Side-chain edits to a minibinder against ubiquitin-conjugating enzyme E2 J1

The starting design is a helical minibinder of 81 residues that lays its second helix across strands and loops of its target, ubiquitin-conjugating enzyme E2 J1 from Myxobolidae. All structures and outcomes here come from computation, with no measured affinities behind them.

Target sequence: MSGSNNRLYGVKRLLREVKELSVPTSEYYACPLEQNIFEWHFTIRGPSQTPFENGIYHGRIIFPTDYPIKPPEIIFLTPNGRFQTNKKICLSVSSYHPEQWRPCWGVRTMLLAIIGFLPSPTEGAIGSADISDTEKVRLAQKFIFFKQ

Starting design: MTMEEYFLKNIKEALQEPTKEERIQSLTYILWVAMHGENKYWGKYKESGFKNQEDLEDYEIASSAKDLVKKLLKEVRKLPN

Predicted complex (target, then binder):
């Protein structure tokens, strides 16, 4: 029951999730880097009727070698007005709150949670900048326009 | 602005970033957006019974942008700075 056995289970789990994430959707996309199945990149589309509408946001998911026993780290690379870039985000589906993690969750669940959390209120939230909706809209307009 | 015009504008802007790291970061963003578009529009084209020419064209544009950005990333990584 060494680290190599945990790594094998992690690889098998992530290969299953690659297939799940290949199913097309306009809302998100994710797959591993070619040379490292434990590092994925993702894109998500900002939900309609929010300041994030039309935005497409890019980030990284970094899996521990004992995934899914432990949660991954989630990092945004695109400025978005809700989460700081280049920093591990604080969500129940991420390594920031390991006590709330459930191994049955996967990448698809994490992406859907992130999308749902984007428009949530940030007023008074610790570690958030006070970013206006106008600025969030401006950030969303920097990104590629996807047809409906 | 068309999807093709948008990709070309963003690629041009990415190549004009002042540092190698910023150029790679911007190109990497465009790469992942193009991969998302490629997957999405192929799926829409398939759902149309392989008949919707706009979806096929959008797929081809996203696929071409992906291939171009991959080549550009390879070249930028070779440069000093």
């Amino acid at each position: 029951m060494s680290g190599s056995n945990n790594r094998l289970y992690g690889v098998k789990r992530l290969l299953r999730e690659v297939k799940e994430l290949s199913v097309p959707t306009s809302e998100y996309y994710a797959c591993p880097l070619e040379q490292n199945i434990f590092e994925w990149h993702f894109t998500i589309r900002g939900p309609s009727q929010t300041p994030f509408e039309n935005g497409i946001y890019h980030g990284r998911i970094i899996f521990p070698t004992d995934y899914p026993i432990k949660p991954p780290e989630i990092i945004f690379l695109t400025p978005n007005g809700r989460f700081q870039t280049n920093k591990k985000i604080c969500l129940s589906v991420s390594s920031y709150h390991p006590e709330q993690w459930r191994p049955c969750w996967g990448v698809r669940t994490m992406l859907l949670a992130i999308i749902g959390f984007l428009p949530s209120p940030t007023e008074g939230a610790i570690g958030s900048a006070d970013i206006s909706d106008t600025e969030k809209v401006r950030l969303a307009q920097k990104f590629i326009f996807f047809k409906q | 602005m068309t999807m093709e015009e948008y990709f070309l504008k963003n690629i041009k802007e990415a190549l004009q970033e002042p540092t190698k790291e910023e150029r790679i970061q911007s190109l990497t963003y465009i790469l992942w957006v193009a991969m998302h578009g490629e997957n999405k529009y192929w799926g829409k084209y398939k759902e149309s019974g392989f008949k919707n020419q706009e979806d096929l064209e959008d797929y081809e544009i996203a696929s071409s942008a992906k291939d171009l950005v991959k080549k550009l990333l390879k070249e930028v990584r070779k440069l000093p700075n």

The binder's Tyr29, Trp32 and His36 cover the strands, with His36 hydrogen bonding to target Thr43 and a neighboring loop. Its Tyr6, Tyr41 and Asp58 hold the target's C-terminal tail, where Asp58 forms a salt bridge with target Lys147.

Trial 1 gives the binder arginine in place of Lys44 and glutamine in place of Glu54. Summary for the pair: a neutral change in predicted binding. Both positions only graze the target's tail before and after, which probably explains the indifference. The starting design remains the current lead.

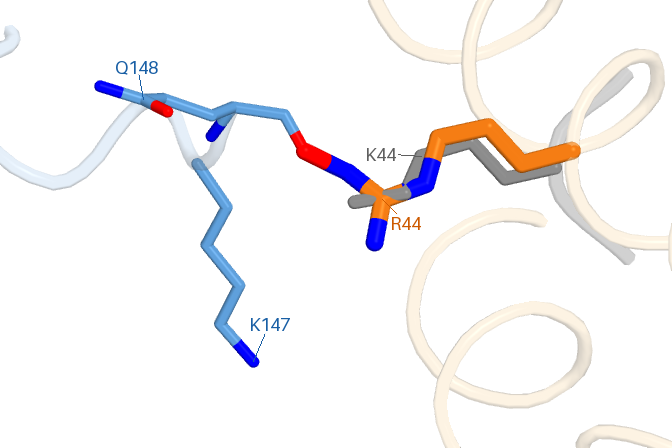
Arginine in place of Lys44 near target Lys147 and Gln148, with the old side chain gray, the new one orange and target residues blue. Each close-up shows one of several predicted models, with close polar atoms joined by dashes; a bond that most other predictions lack is treated as absent in the text.

Trial 2 puts arginine in place of Tyr6, lysine in place of Gln16 and alanine in place of Val33. Note on these edits: they greatly improve predicted affinity. Arg6 keeps the backbone hydrogen bond to target Ile144 and adds contact with target Phe145. Ala33 trades target Ile56 and Phe146 for that same ring, which the binder's Phe7, Asn10 and Tyr29 now also meet. Position 16 stays off the interface. Enclosing the hydrophobic ring plausibly drives the gain, though no single edit can be credited. This design becomes the current lead.

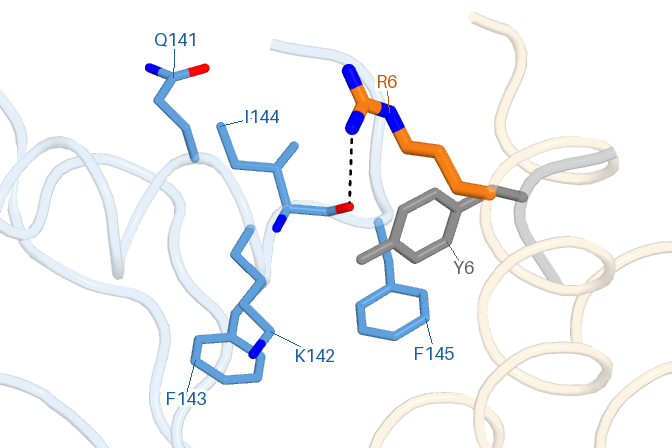
Arginine in place of Tyr6, beside target residues Gln141 through Phe145.

Trial 3 puts asparagine in place of His36 and methionine in place of Lys40. The bottom line is poorer predicted binding. Asn36 still hydrogen bonds to target Thr43 but loses the target's Ser26 backbone, Tyr28, Ile44 and Phe146. Met40 adds contact with target Arg45 and Phe146, apparently too little to replace what the histidine ring covers.

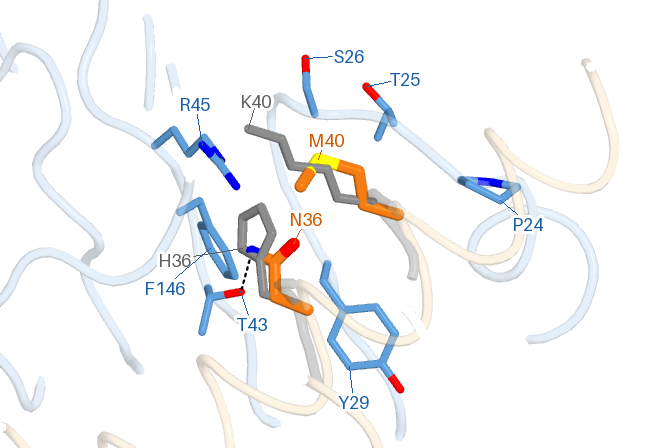
Asparagine in place of His36 and methionine in place of Lys40, with target Ser26, Thr43, Arg45 and Phe146.

Trial 4 puts histidine in place of Phe7, alanine in place of Trp32 and isoleucine in place of His36. In summary, a large setback is predicted. The variant has no reliable pose from which to read contacts. The likely cause is the simultaneous loss of three rings that rest on the target's tail and strands.

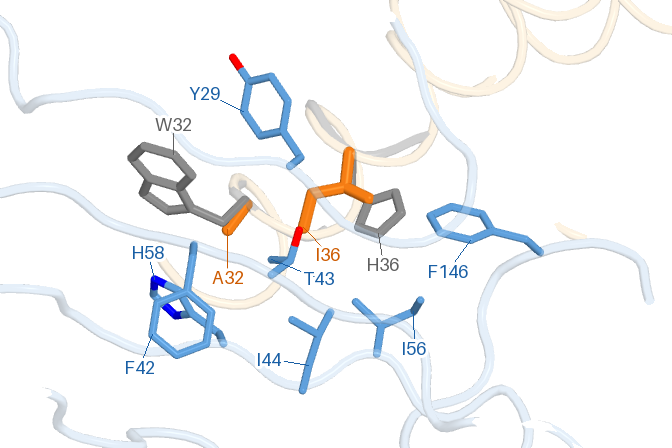
Isoleucine in place of His36 and alanine in place of Trp32, laid onto the earlier design's pose near target Tyr29, Thr43 and His58.

Trial 5 tests serine in place of Trp32 and methionine in place of Asn39. These edits greatly weaken predicted affinity. Ser32 touches target Ile56 and hydrogen bonds to target Thr78, but abandons the tryptophan's patch of target Tyr29, Cys31, His41 and His58. Met39 loses target Pro24. Serine seems too small to cover this ring-rich surface.

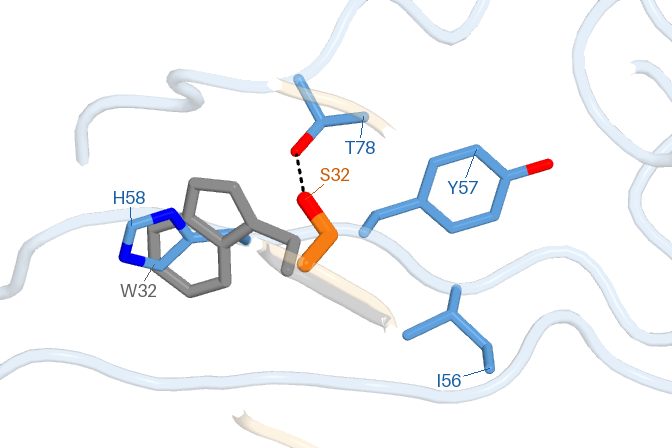
Serine in place of Trp32, with the old binder laid onto the new pose near target Ile56, His58 and Thr78.

Trial 6 puts threonine in place of Gly37 and aspartate in place of Glu54. Bottom line on the pair: poorer modelled binding. In the current lead, Glu54 of the third helix forms a salt bridge with target Lys147, which the shorter aspartate loses. Thr37 only brushes the tail, while binder Met3 and Phe7 leave target Phe146, suggesting that added bulk disturbs the packing there.

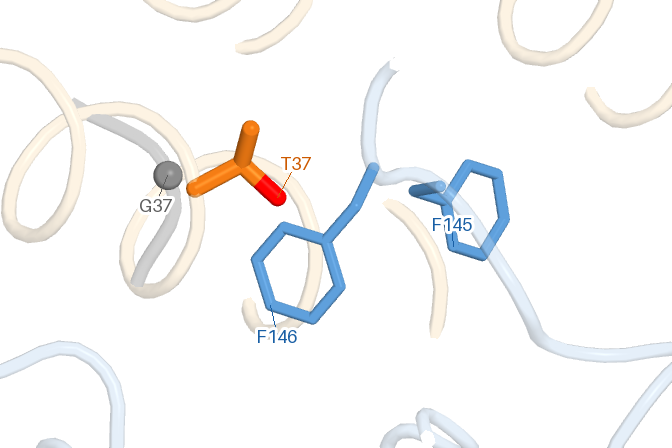
Threonine in place of Gly37, near target Phe145 and Phe146.

Trial 7 puts tyrosine in place of Arg6, methionine in place of Phe7 and aspartate in place of Glu54. Summary for the set: a large predicted setback. Tyr6 loses target Phe145 and the hydrogen bond to target Ile144, and Met7 loses target Phe146. Binder positions 41, 54 and 58 all give up polar links to target Lys147, so the hold on the tail appears to loosen broadly.

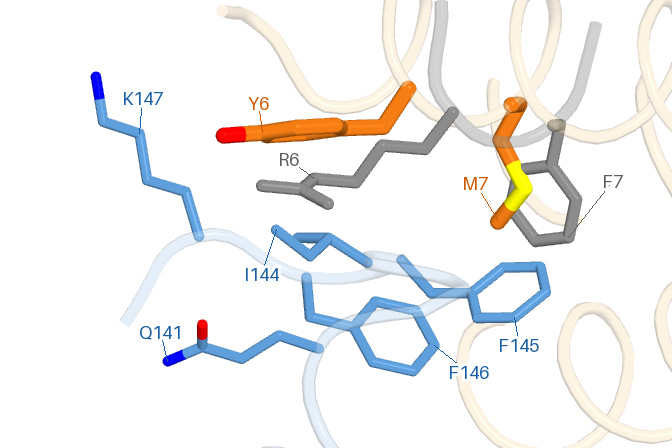
Tyrosine in place of Arg6 and methionine in place of Phe7, with target Ile144 through Lys147.

Trial 8 introduces glutamine in place of both Met3 and Gly37. Note on this pair: it weakens predicted affinity. Both glutamines touch target Phe146, but the binder's Phe7, His36 and Tyr41 no longer do. Polar amides are probably poor substitutes for rings around a phenylalanine.

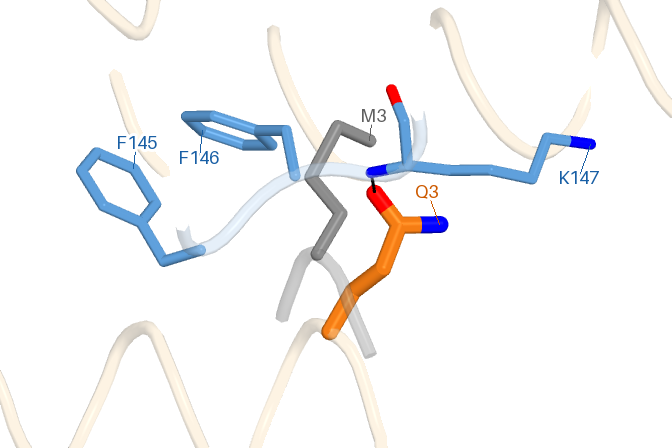
Glutamine in place of Met3, near target Phe145, Phe146 and Lys147.

Trial 9 puts phenylalanine in place of Met3, isoleucine in place of Trp32 and glutamine in place of Asp58. The bottom line is much poorer computed binding. Phe3 adds target Phe145 and Ile32 still lies against the strands, but neutral Gln58 cannot keep the salt bridge to target Lys147. The lost charge, the lost ring at position 32, or both may be responsible.

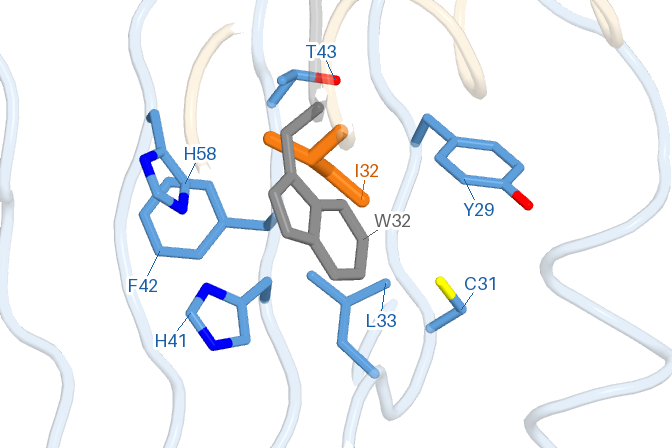
Isoleucine in place of Trp32, with target Tyr29, Cys31, His41 and His58.

Trial 10 tests arginine in place of Tyr41, valine in place of Gly43 and leucine in place of Asp58. In sum, the prediction is a large setback. No dependable pose emerges. The edits remove two partners of target Lys147, add a positive charge that might repel it, and enlarge a position skirting target Pro24.

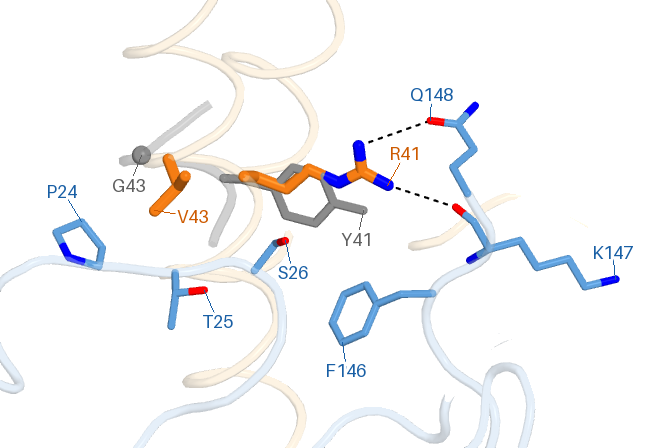
Arginine in place of Tyr41 and valine in place of Gly43, with target Pro24, Phe146 and Lys147.

Trial 11 puts arginine in place of Phe7 and phenylalanine in place of Tyr41. Together they sharply weaken expected affinity. The binder's placement is again uncertain. Arginine brings charge where Phe7 meets target Phe145 and Phe146, and phenylalanine lacks the hydroxyl that presumably bonds to the backbone of target Lys147. Either could be costly.

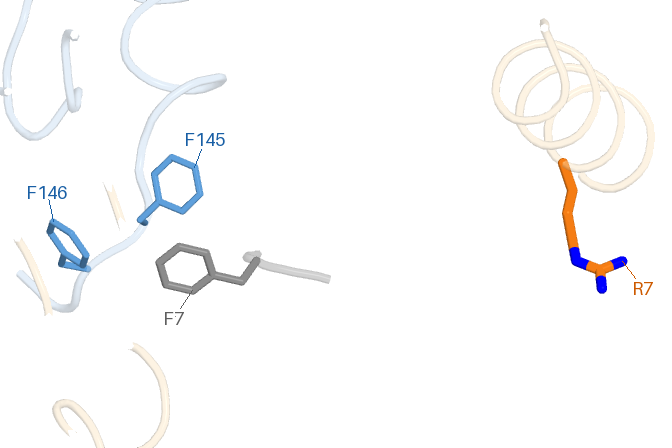
Arginine in place of Phe7, laid onto the earlier design's pose beside target Phe145 and Phe146.

Trial 12 puts isoleucine in place of Met3, tryptophan in place of binder Tyr29, histidine in place of Tyr41 and arginine in place of Glu54. Bottom line on these edits: much poorer predicted binding. Ile3 and Trp29 retain their predecessors' contacts, whereas binder positions 41, 54 and 58 all release target Lys147 and Arg6 loses its hydrogen bond. The damage therefore seems to lie at the tail.

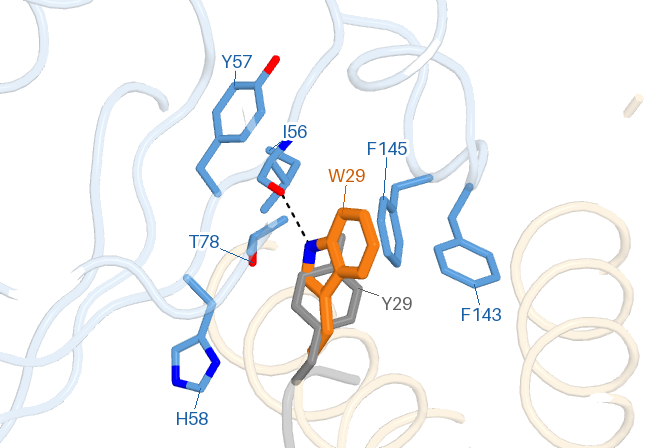
Tryptophan in place of binder Tyr29, with target Ile56, His58, Thr78, Phe143 and Phe145.

Trial 13 puts phenylalanine in place of binder Tyr29, tyrosine in place of Trp32 and valine in place of Ala33. Summary for the three: a neutral change in the prediction. Phe29 loses the hydrogen bond to target Ile56, Tyr32 keeps target Cys31, His41 and His58, and Val33 adds target Ile56 and Phe146. That bond looks dispensable, and a smaller aromatic at position 32 seems adequate. The design from trial 2 remains the current lead.

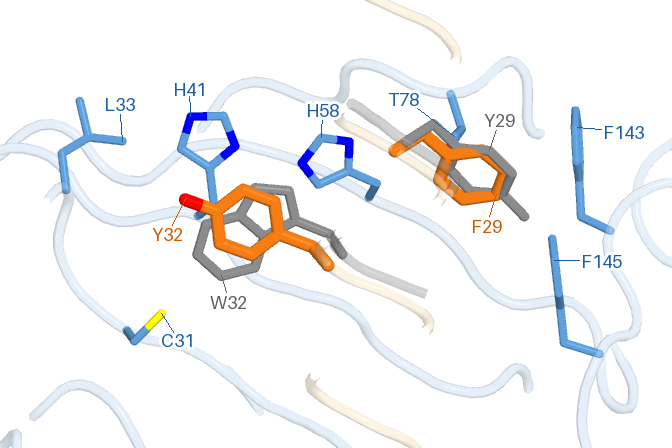
Tyrosine in place of Trp32 and phenylalanine in place of binder Tyr29, with target Cys31, His41, His58 and Phe143.

Trial 14 puts arginine in place of binder Tyr29, tyrosine in place of Trp32, glutamine in place of Asn39 and leucine in place of Lys40. Note on this set: it improves predicted affinity. Arg29 gives up target Ile56 and Phe145 but lies along target His58, Thr78 and Phe143, while Tyr32 holds most of the tryptophan's patch. The longer Gln39 adds target Ser22, Leu40 adds target Thr25, and binder Gln25 gains a hydrogen bond to the backbone of target Leu77. Wider coverage along the second helix may explain the gain. All four edits enter the current lead.

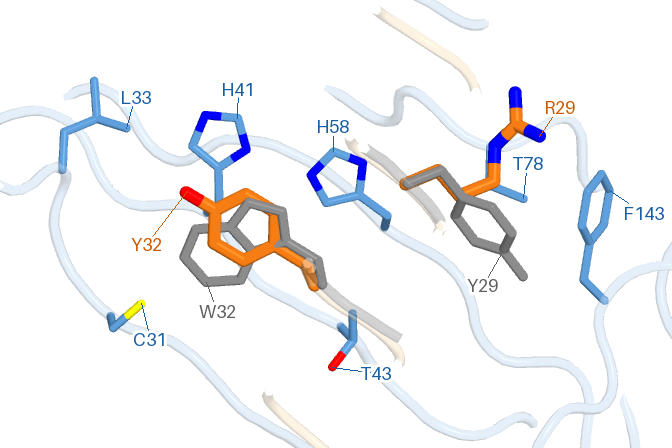
Tyrosine in place of Trp32 and arginine in place of binder Tyr29, with target His41, His58, Thr78 and Phe143.

Trial 15 tests glycine in place of Phe7, threonine in place of Tyr32 and methionine in place of His36. The bottom line is far poorer modelled binding. Gly7 scarcely reaches target Phe145, which binder Arg6, Asn10 and Ile30 also lose. Thr32 hydrogen bonds to target Thr43 but leaves the tyrosine's patch, and Met36 packs widely without the histidine's hydrogen bonds. Several anchors probably weaken at once.

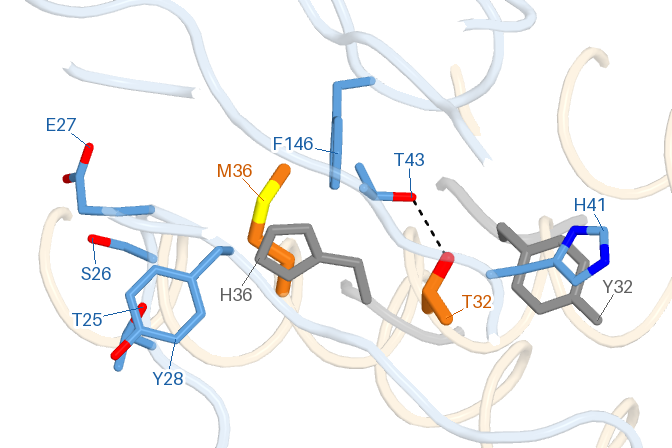
Methionine in place of His36 and threonine in place of Tyr32, with target Thr25, Tyr28, His41 and Thr43.

Trial 16 puts tryptophan in place of Arg6, leucine in place of His36, tyrosine in place of Gly43 and glutamine in place of Asp58. In summary, this is a large predicted setback. No trustworthy pose is available, but leucine cannot supply the side-chain hydrogen bonding of His36, nor glutamine the salt bridge to target Lys147, and both losses may contribute.

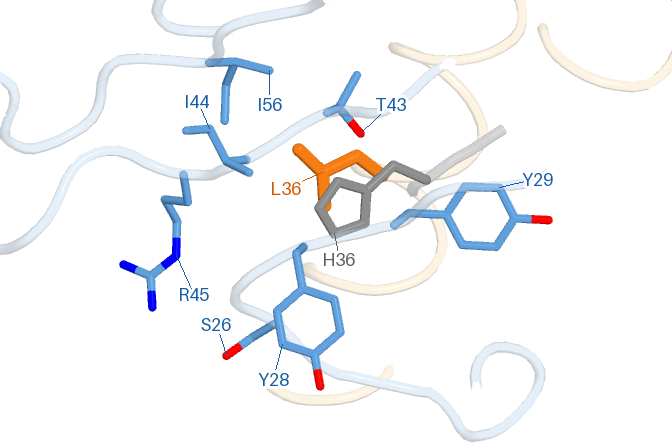
Leucine in place of His36, near target Ser26, Tyr28, Tyr29 and Thr43.

Trial 17 introduces lysine in place of both Met35 and Glu75. The pair improves predicted affinity for the target. Lys35 rests on target Tyr29 as methionine does, and position 75 has no lasting target contact in either form, so the contacts do not explain the gain. Both edits are kept.

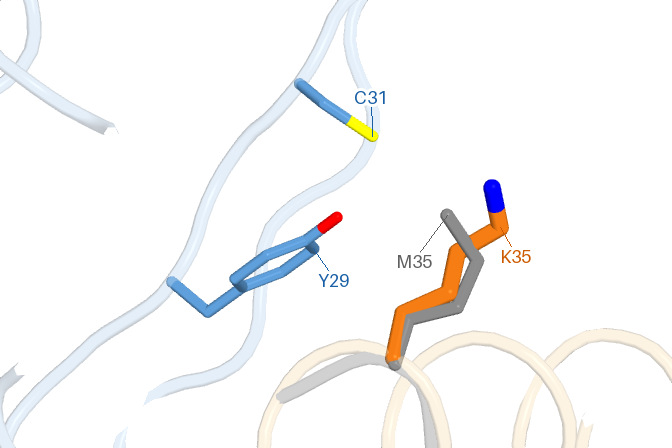
Lysine in place of Met35, beside target Tyr29 and Cys31.

The best design overall combines the edits of trials 2, 14 and 17, and is predicted to bind far better than the start, with a confidently modelled interface.

Final design: MTMEERFLKNIKEALKEPTKEERIQSLTRILYAAKHGEQLYWGKYKESGFKNQEDLEDYEIASSAKDLVKKLLKKVRKLPN

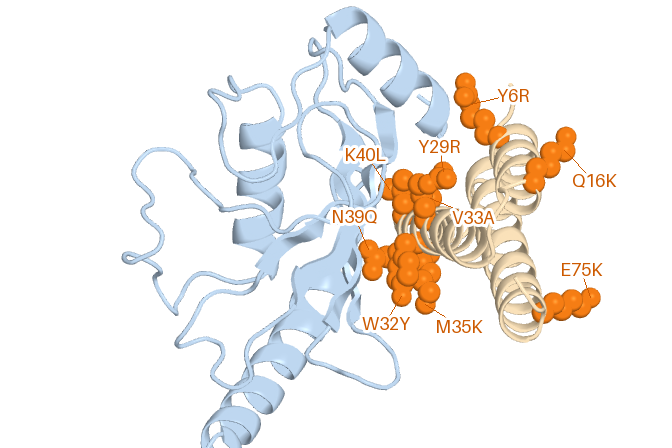
The whole final complex, with the target pale blue, the binder pale orange and side chains that differ from the start as orange spheres.

The predictions favor a binder that holds the target's strands and tail together, although every preference is inferred from edits made in combination. On the strands, they favor tryptophan or tyrosine at binder position 32 and histidine at 36, which both packs and hydrogen bonds. Binder position 29 accepts an aromatic ring or arginine, and Gln39 and Leu40 extend contact around target Ser22 to Ser26. At the tail, they favor enclosing target Phe145 with the binder's Arg6, Phe7, Asn10, Ile30 and a small nonpolar residue at 33, while binder Tyr41 and Asp58 secure the backbone and charge of target Lys147. They disfavor nonaromatic residues at binder position 32, replacement of Phe7, His36 or Tyr41, loss of the negative charge at 58, and added bulk at Gly37 or Gly43.